# Tuning a minibinder against a Bacteroidota carbon monoxide dehydrogenase

The target was a Bacteroidota protein annotated as carbon monoxide dehydrogenase, possibly a single domain of it.

Target sequence: MELTGSHVLQAPVQKIWDLILNPEFLAKVTPGISRLEQESGDLYKAIAEIKIGPVHGKFEGSAELTDKVEHESFVLKVTQNSKIGNVEADIKMLMKPTENNETELSFDGVANMSGLLARTGNRVMSGVANTLTKQFFSNFEKELQNH

Its site combined a helical stretch, roughly L116 to Q135, with neighbouring strands and loops bearing I52, F59 and I84. A 92-residue minibinder met this surface with helices 1, 2 and 4.

Starting binder: SDEIFKEAIENMIKFYEYMAEDIKTDKEARKLVNKYAGRKVDVDKMRKYLKKKIDEAKKAKKNIKDEKTKKAYSGNSLLIKAFGIEEFLFKN

Modelled complex:
């Protein structure tokens, strides 16, 4: 399953790079994540804490940044596990400077689902990915205004 | 913003609708549900639960300006958790 998106952010590449590699910032802009806890180097535990009516839960996944090229690109490897299935994704993030000292942040990657999630989830996954992309960039824009 | 959260709720409604139809009509879908639940799941009870979740999501879509509602329907929790399916399978 393909994951792609692109957005021009109103800040220079160096600032975008520094912010996106900051786990507190990354957690704030990533939909559904409460915090990122550094385990070692560029490996993080992703924590989502949710209360929905009578449902209260804490969900864990992992994120790893690899293949970093400073101010240009990196690969984000994401895993989330549950009793009814797993999600794994490899996403290349690319930053290009544009006119007016702005940055085009784009990504291209592949996600795989397993278990019960895969059977039904695959039919809605492109819509979900599109929604998450919109949320991510909307949150990024809002959070940039605070930095 | 509100349109993004509306889209998130719509994706979840589709997920519940697909699952409710699949467990009604597709023997392999029922086998998979039973495998992950570790028991024979009551199809009618599961469909009733899924329909209840659809109704809740439709109401949430109408009340989208509520921040508690936005938090409940955002992000990875919709995708990974299937918004309550895990709770149904392991609590019932």
């Amino acid at each position: 399953m393909e994951l792609t998106g692109s957005h021009v952010l109103q800040a220079p590449v160096q600032k975008i790079w520094d912010l996106i590699l900051n786990p507190e910032f990354l957690a704030k802009v990533t939909p559904g994540i409460s915090r990122l806890e550094q385990e070692s180097g560029d490996l993080y535990k992703a924590i989502a804490e949710i209360k929905i009516g009578p449902v209260h839960g804490k969900f864990e996944g992992s994120a790893e940044l690899t293949d970093k090229v400073e101010h240009e690109s990196f690969v984000l490897k994401v895993t989330q596990n549950s009793k009814i299935g797993n999600v794994e994704a490899d996403i290349k993030m690319l930053m290009k400077p544009t006119e007016n000292n702005e940055t085009e942040l784009s990504f291209d990657g592949v996600a795989n689902m397993s278990g019960l999630l895969a059977r039904t989830g695959n039919r809605v996954m492109s819509g979900v990915a599109n929604t998450l992309t919109k949320q991510f960039f909307s949150n990024f824009e809002k959070e940039l205004q605070n930095h | 913003s509100d349109e993004i959260f509306k889209e998130a709720i719509e994706n979840m409604i589709k997920f519940y609708e697909y699952m409710a139809e699949d467990i009604k009509t597709d023997k392999e879908a029922r086998k998979l549900v039973n495998k992950y639940a570790g028991r024979k799941v009551d199809v009618d009870k599961m469909r009733k639960y899924l329909k209840k979740k659809i109704d809740e999501a439709k109401k949430a879509k109408k009340n989208i300006k509520d921040e508690k509602t936005k938090k409940a329907y955002s992000g990875n929790s919709l995708l990974i958790k299937a918004f309550g399916i895990e709770e149904f399978l392991f609590k019932n």

All structures and outcomes here were model predictions, so experiments might tell a different story. Each design added swaps to the reference, meaning the best binder so far. Swaps always refer to binder residues.

## Helix 1 and the surrounding contacts

With the starting reference as the baseline, F15L plus I85F lowered predicted affinity. Binder F15 had rested against target T120, G121 and V124, and binder I85 against target I84. The variant could not be placed reliably, leaving its contacts unknown.

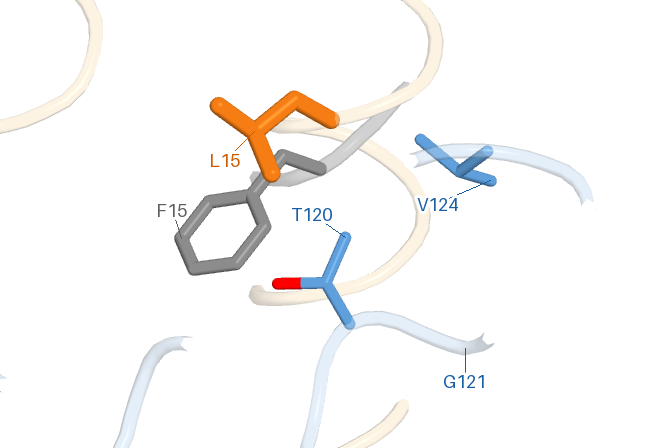
F15L near target T120, G121 and V124, with the old side chain gray, the new one orange and target residues blue. In every panel, a dashed line is a polar contact in that particular model; the text goes by what most predictions agree on, which may be fewer bonds.

Assuming the binder acquired F15L, Y36F and S74T, the complex was expected to be about as stable as before. The pose shifted, and the leucine kept target T120 and V124 but lost G121. Binder F36 retained the tyrosine's contacts with target I84, G115 and L116, while binder T74 met target Q135. Leucine being tolerable here cast suspicion on I85F in the previous design. The reference stayed.

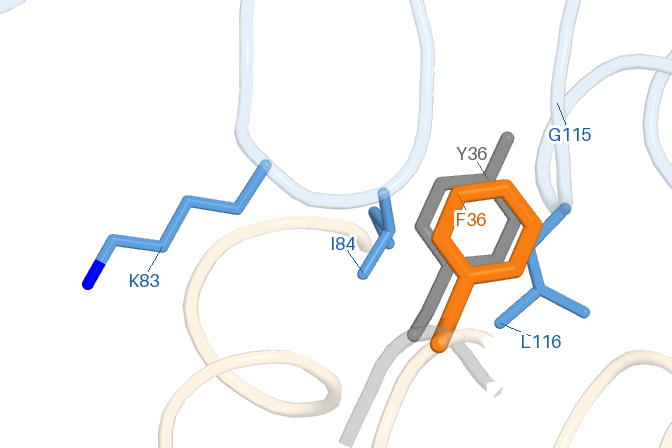
Y36F beside target K83, I84, G115 and L116.

Adding F15M, D26L and L79Y was predicted to make binding much weaker, and no dependable pose emerged. Leucine could not replace binder D26's salt bridge to target R119, and tyrosine brought a hydroxyl where binder L79 had touched target M125 and V128. Either could have hurt, as could losing the ring at 15.

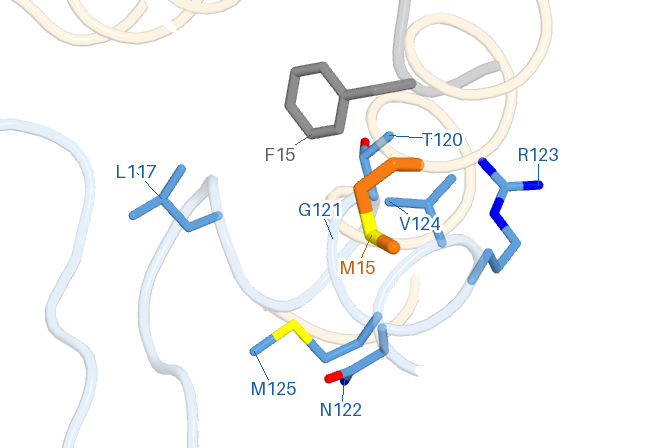
F15M overlaid on the earlier pose, near target T120, G121 and V124.

N76H, I80S and E86N kept predicted affinity around baseline, so the reference stood. The histidine only grazed the target, the serine gave up contacts with target Q80 and V87, and the asparagine lost the hydrogen bond to target K83's backbone. New contacts, including a hydrogen bond from binder D22 to target T120, may have compensated.

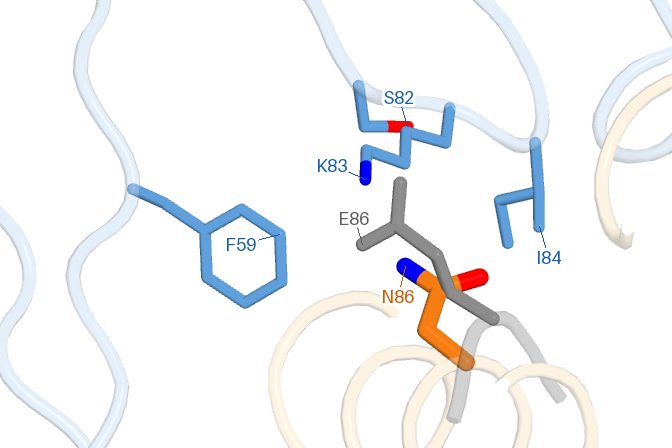
E86N beside target F59, S82, K83 and I84.

With N11Y and K81M, the modelled complex was far less stable and its geometry uncertain. Binder N11 had hydrogen-bonded to target T131 and the backbone of G127, an approach perhaps too close for a tyrosine ring. Binder K81 had leaned on target F59, and its swap could also have contributed.

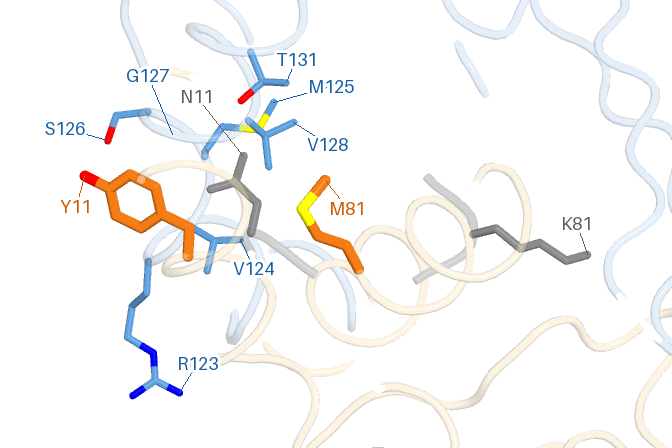
The N11Y, K81M variant overlaid on the earlier pose, around target G127, V128 and T131.

## Helices 1 and 2 along the target's helical stretch

Introducing M19E, A29L and L32I made predicted binding much weaker, with no trustworthy placement. Binder M19 had touched target T120, binder A29 target R119, and binder L32 both target L116 and R119. Putting a carboxylate into this largely nonpolar cluster was one plausible cost.

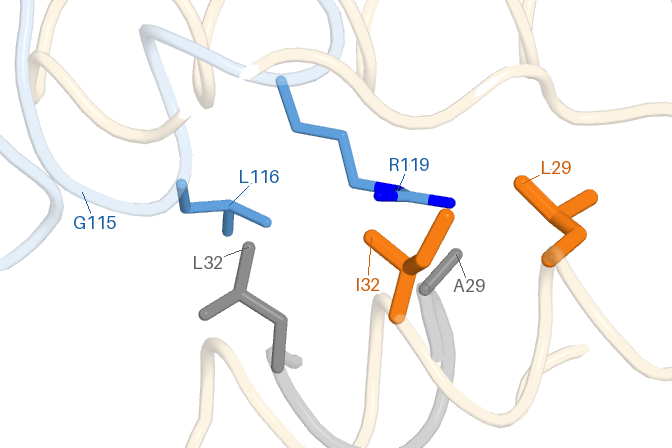
L32I and A29L overlaid on the earlier pose, near target G115, L116 and R119.

Against the reference, F15Y, M19I and F90M lowered computed affinity. The first two altered the side chains covering target T120, and the third removed a ring from target K83 and I84. Without a credible pose, the cause remained open.

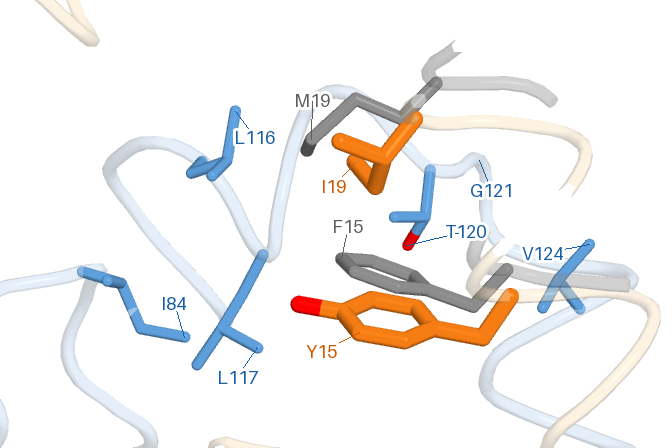
F15Y and M19I near target L116, T120, G121 and V124.

Given N11R and A29P, the complex was predicted to be far less stable, and its arrangement was unresolved. Arginine may have been too long for the amide's spot beside target G127 and T131. Proline, lacking a backbone NH, may have distorted helix 2 beside target R119.

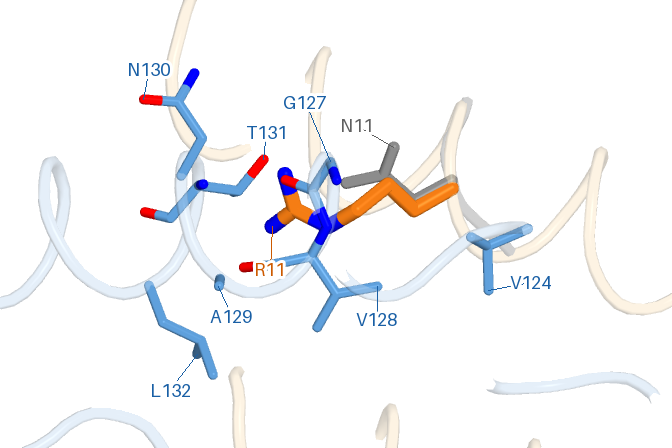
N11R overlaid on the earlier pose, near target G127, V128 and T131.

Adding E7P, F15Y and A72G was expected to weaken binding sharply, again without a reliable pose. Binder E7 had formed a salt bridge with target K134 and a hydrogen bond with T131, while binder A72 had touched target I52. Proline and glycine both tend to destabilize helices, so the tyrosine could not be singled out.

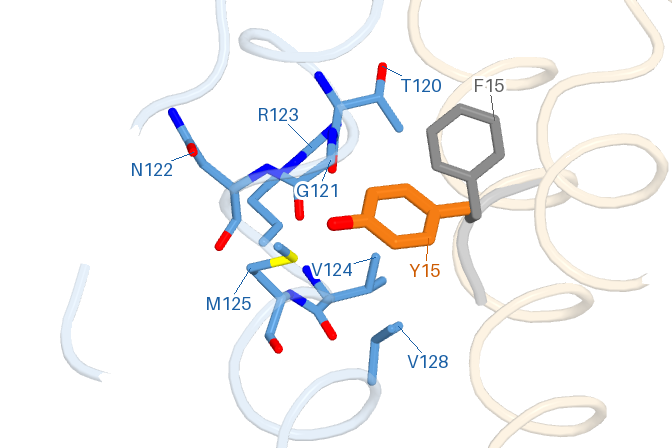
F15Y overlaid on the earlier pose, near target T120, G121 and V124.

## Helix 4 against the strands and loops

Relative to the reference, A82I with F83A raised predicted affinity greatly. Binder A82 had only brushed target I84 and L117, whereas isoleucine engaged both, plus F59 and S82. Binder F83 had lacked a steady partner, yet alanine there touched target F59. The pose shifted, bringing binder Y73 against target I52 and moving binder N11's backbone hydrogen bond to target V124.

Shifting bulk from 83 to 82 probably fitted this hydrophobic patch better, though neither swap was tested alone. This design became the reference.

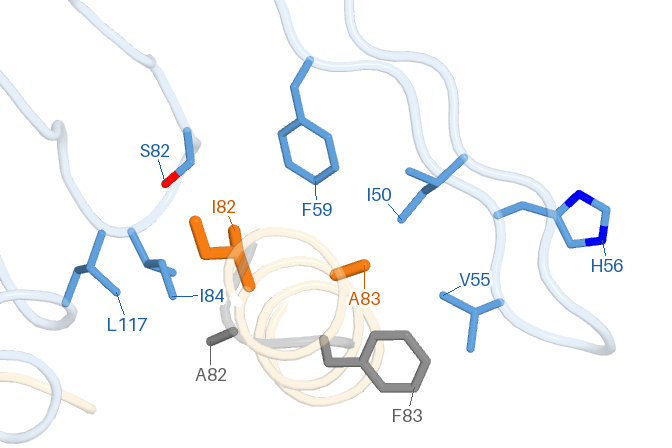
A82I and F83A among target F59, S82, I84 and L117.

Once the binder acquired G75Y and I82W, the modelled complex was less stable. Tyrosine kept the glycine's backbone hydrogen bond to target G32 and added bonds to the backbones of target A27, T30 and I33. Tryptophan reached target Q80 and V87 but lost I84. The added contacts did not explain the decline, though crowding was conceivable.

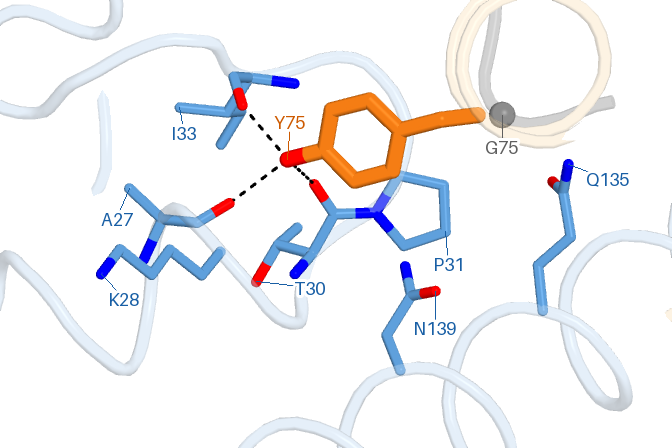
G75Y near target A27, T30, P31, I33 and N139.

Adding Y73F, I82A and A83F made predicted binding weaker. Binder 73 still touched target I52, and the restored phenylalanine met target V55 and F59, but alanine at 82 retained only target L117. Undoing the earlier pair supported its value, although Y73F came along too.

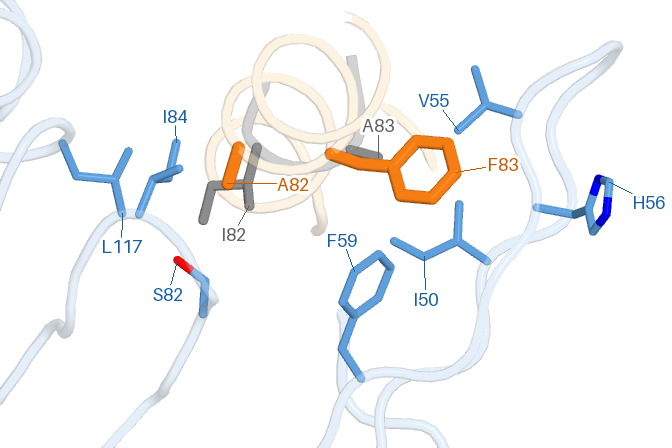
I82A and A83F among target V55, F59, I84 and L117.

## Polar and nonpolar contacts around the target helix

With the reference as the baseline, E7D, N11Q and D22N lowered predicted affinity severely. Aspartate preserved the salt bridge to target K134, and glutamine traded the hydrogen bond with target V124's backbone for one with T131. Neutral N22 lost the salt bridge to target R123, and its neighbour Y18 slipped off target V124. The missing charge was a reasonable suspect.

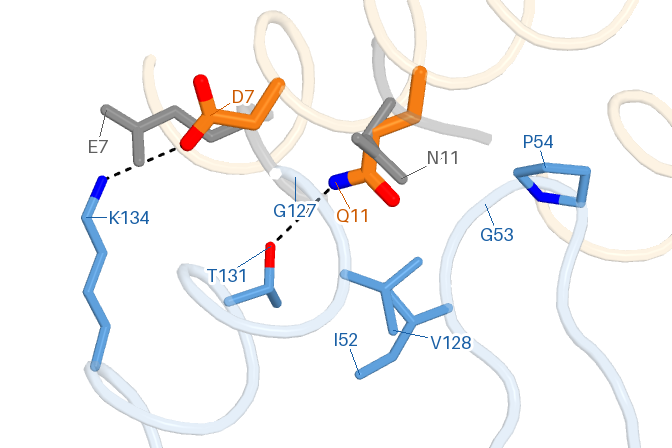
N11Q and E7D near target G127, V128, T131 and K134.

Assuming N11Q, M19F and A29F, the complex was predicted to be more stable. Glutamine now hydrogen-bonded to target T131 and the backbones of G127 and V128. Binder F19 kept the methionine's contact with target T120 and added L116. Binder F29 covered target L116 and R119, where alanine had only skimmed R119.

The longer amide and extra nonpolar coverage could both have helped. Since N11Q appeared in the previous design too, it was unlikely to explain that loss by itself. All three swaps entered the reference.

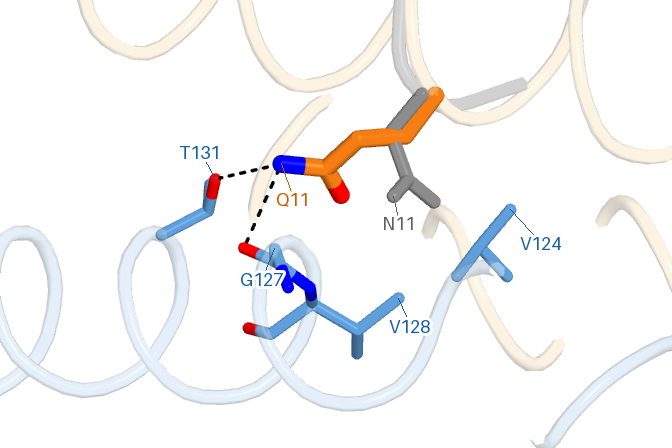
N11Q beside target V124, G127, V128 and T131.

Adding F15Q and F19G was expected to make binding much weaker, and the binder found no convincing position. These swaps stripped away two rings that had covered target L116, T120, G121 and V124. A polar amide and a glycine presumably could not fill that role.

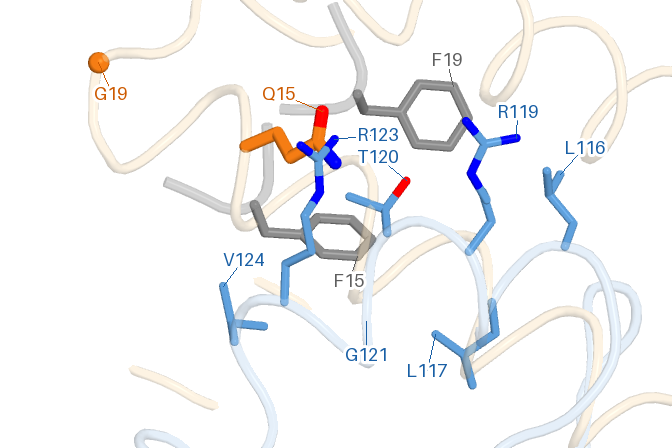
F15Q and F19G overlaid on the earlier pose, near target L116, T120, G121 and V124.

Compared with the reference, V33T, S74G and S77I cut predicted affinity sharply and left the pose uncertain. Threonine put a hydroxyl where valine had met target L116, and glycine removed the serine that had hydrogen-bonded to target Q135. Binder S77 had no lasting target contact, so its swap was hard to interpret.

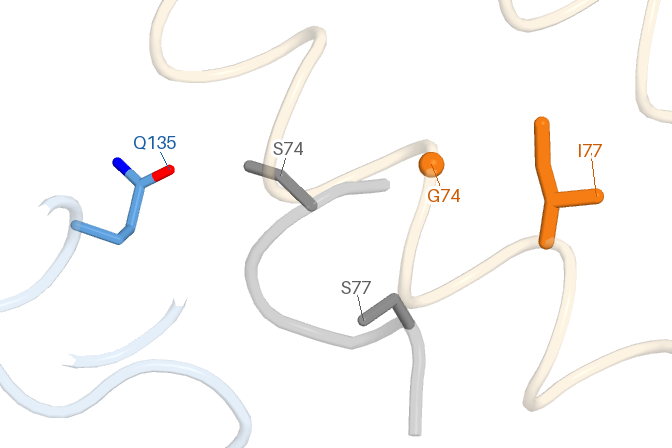
S74G and S77I overlaid on the earlier pose, with target Q135.

## What the predictions favored

The best design carried N11Q, M19F, A29F, A82I and F83A. It was predicted to bind far better than the start, with a confidently modelled interface.

Final binder: SDEIFKEAIEQMIKFYEYFAEDIKTDKEFRKLVNKYAGRKVDVDKMRKYLKKKIDEAKKAKKNIKDEKTKKAYSGNSLLIKIAGIEEFLFKN

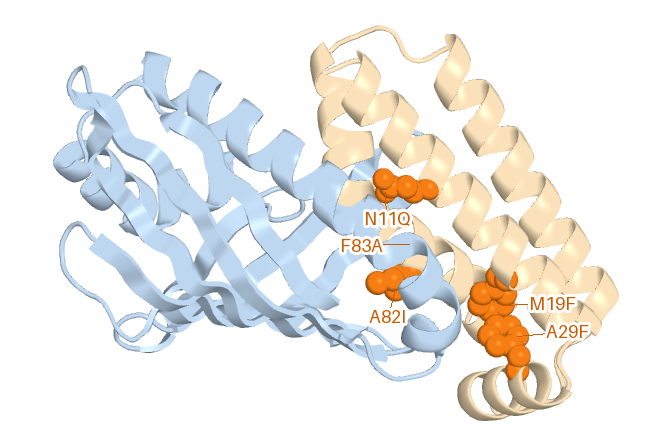
The whole final complex, with the target pale blue, the binder pale orange and side chains changed from the start as orange spheres.

The predictions favored nonpolar coverage of the target's L116 to V124 stretch, supplied by phenylalanines at binder 15, 19 and 29 alongside L32 and V33. Leucine at 15 was tolerated in one combination. Against target F59, I84 and L117, they favored a medium-sized hydrophobe at binder 82 paired with a small residue at 83.

The preferred polar arrangement had an amide at binder 11 facing target G127, V128 and T131, and a serine at 74 facing target Q135. Acids at binder 7, 22 and 26 paired with target K134, R123 and R119, respectively. Binder 76, 80 and 86 appeared more forgiving, at least in the starting pose.

The predictions argued against helix-breaking prolines or glycines, polar swaps in the nonpolar cluster, neutralizing the acids, and very bulky residues at binder 11, 75 or 82. Because swaps always came in groups, each of those warnings remained an inference.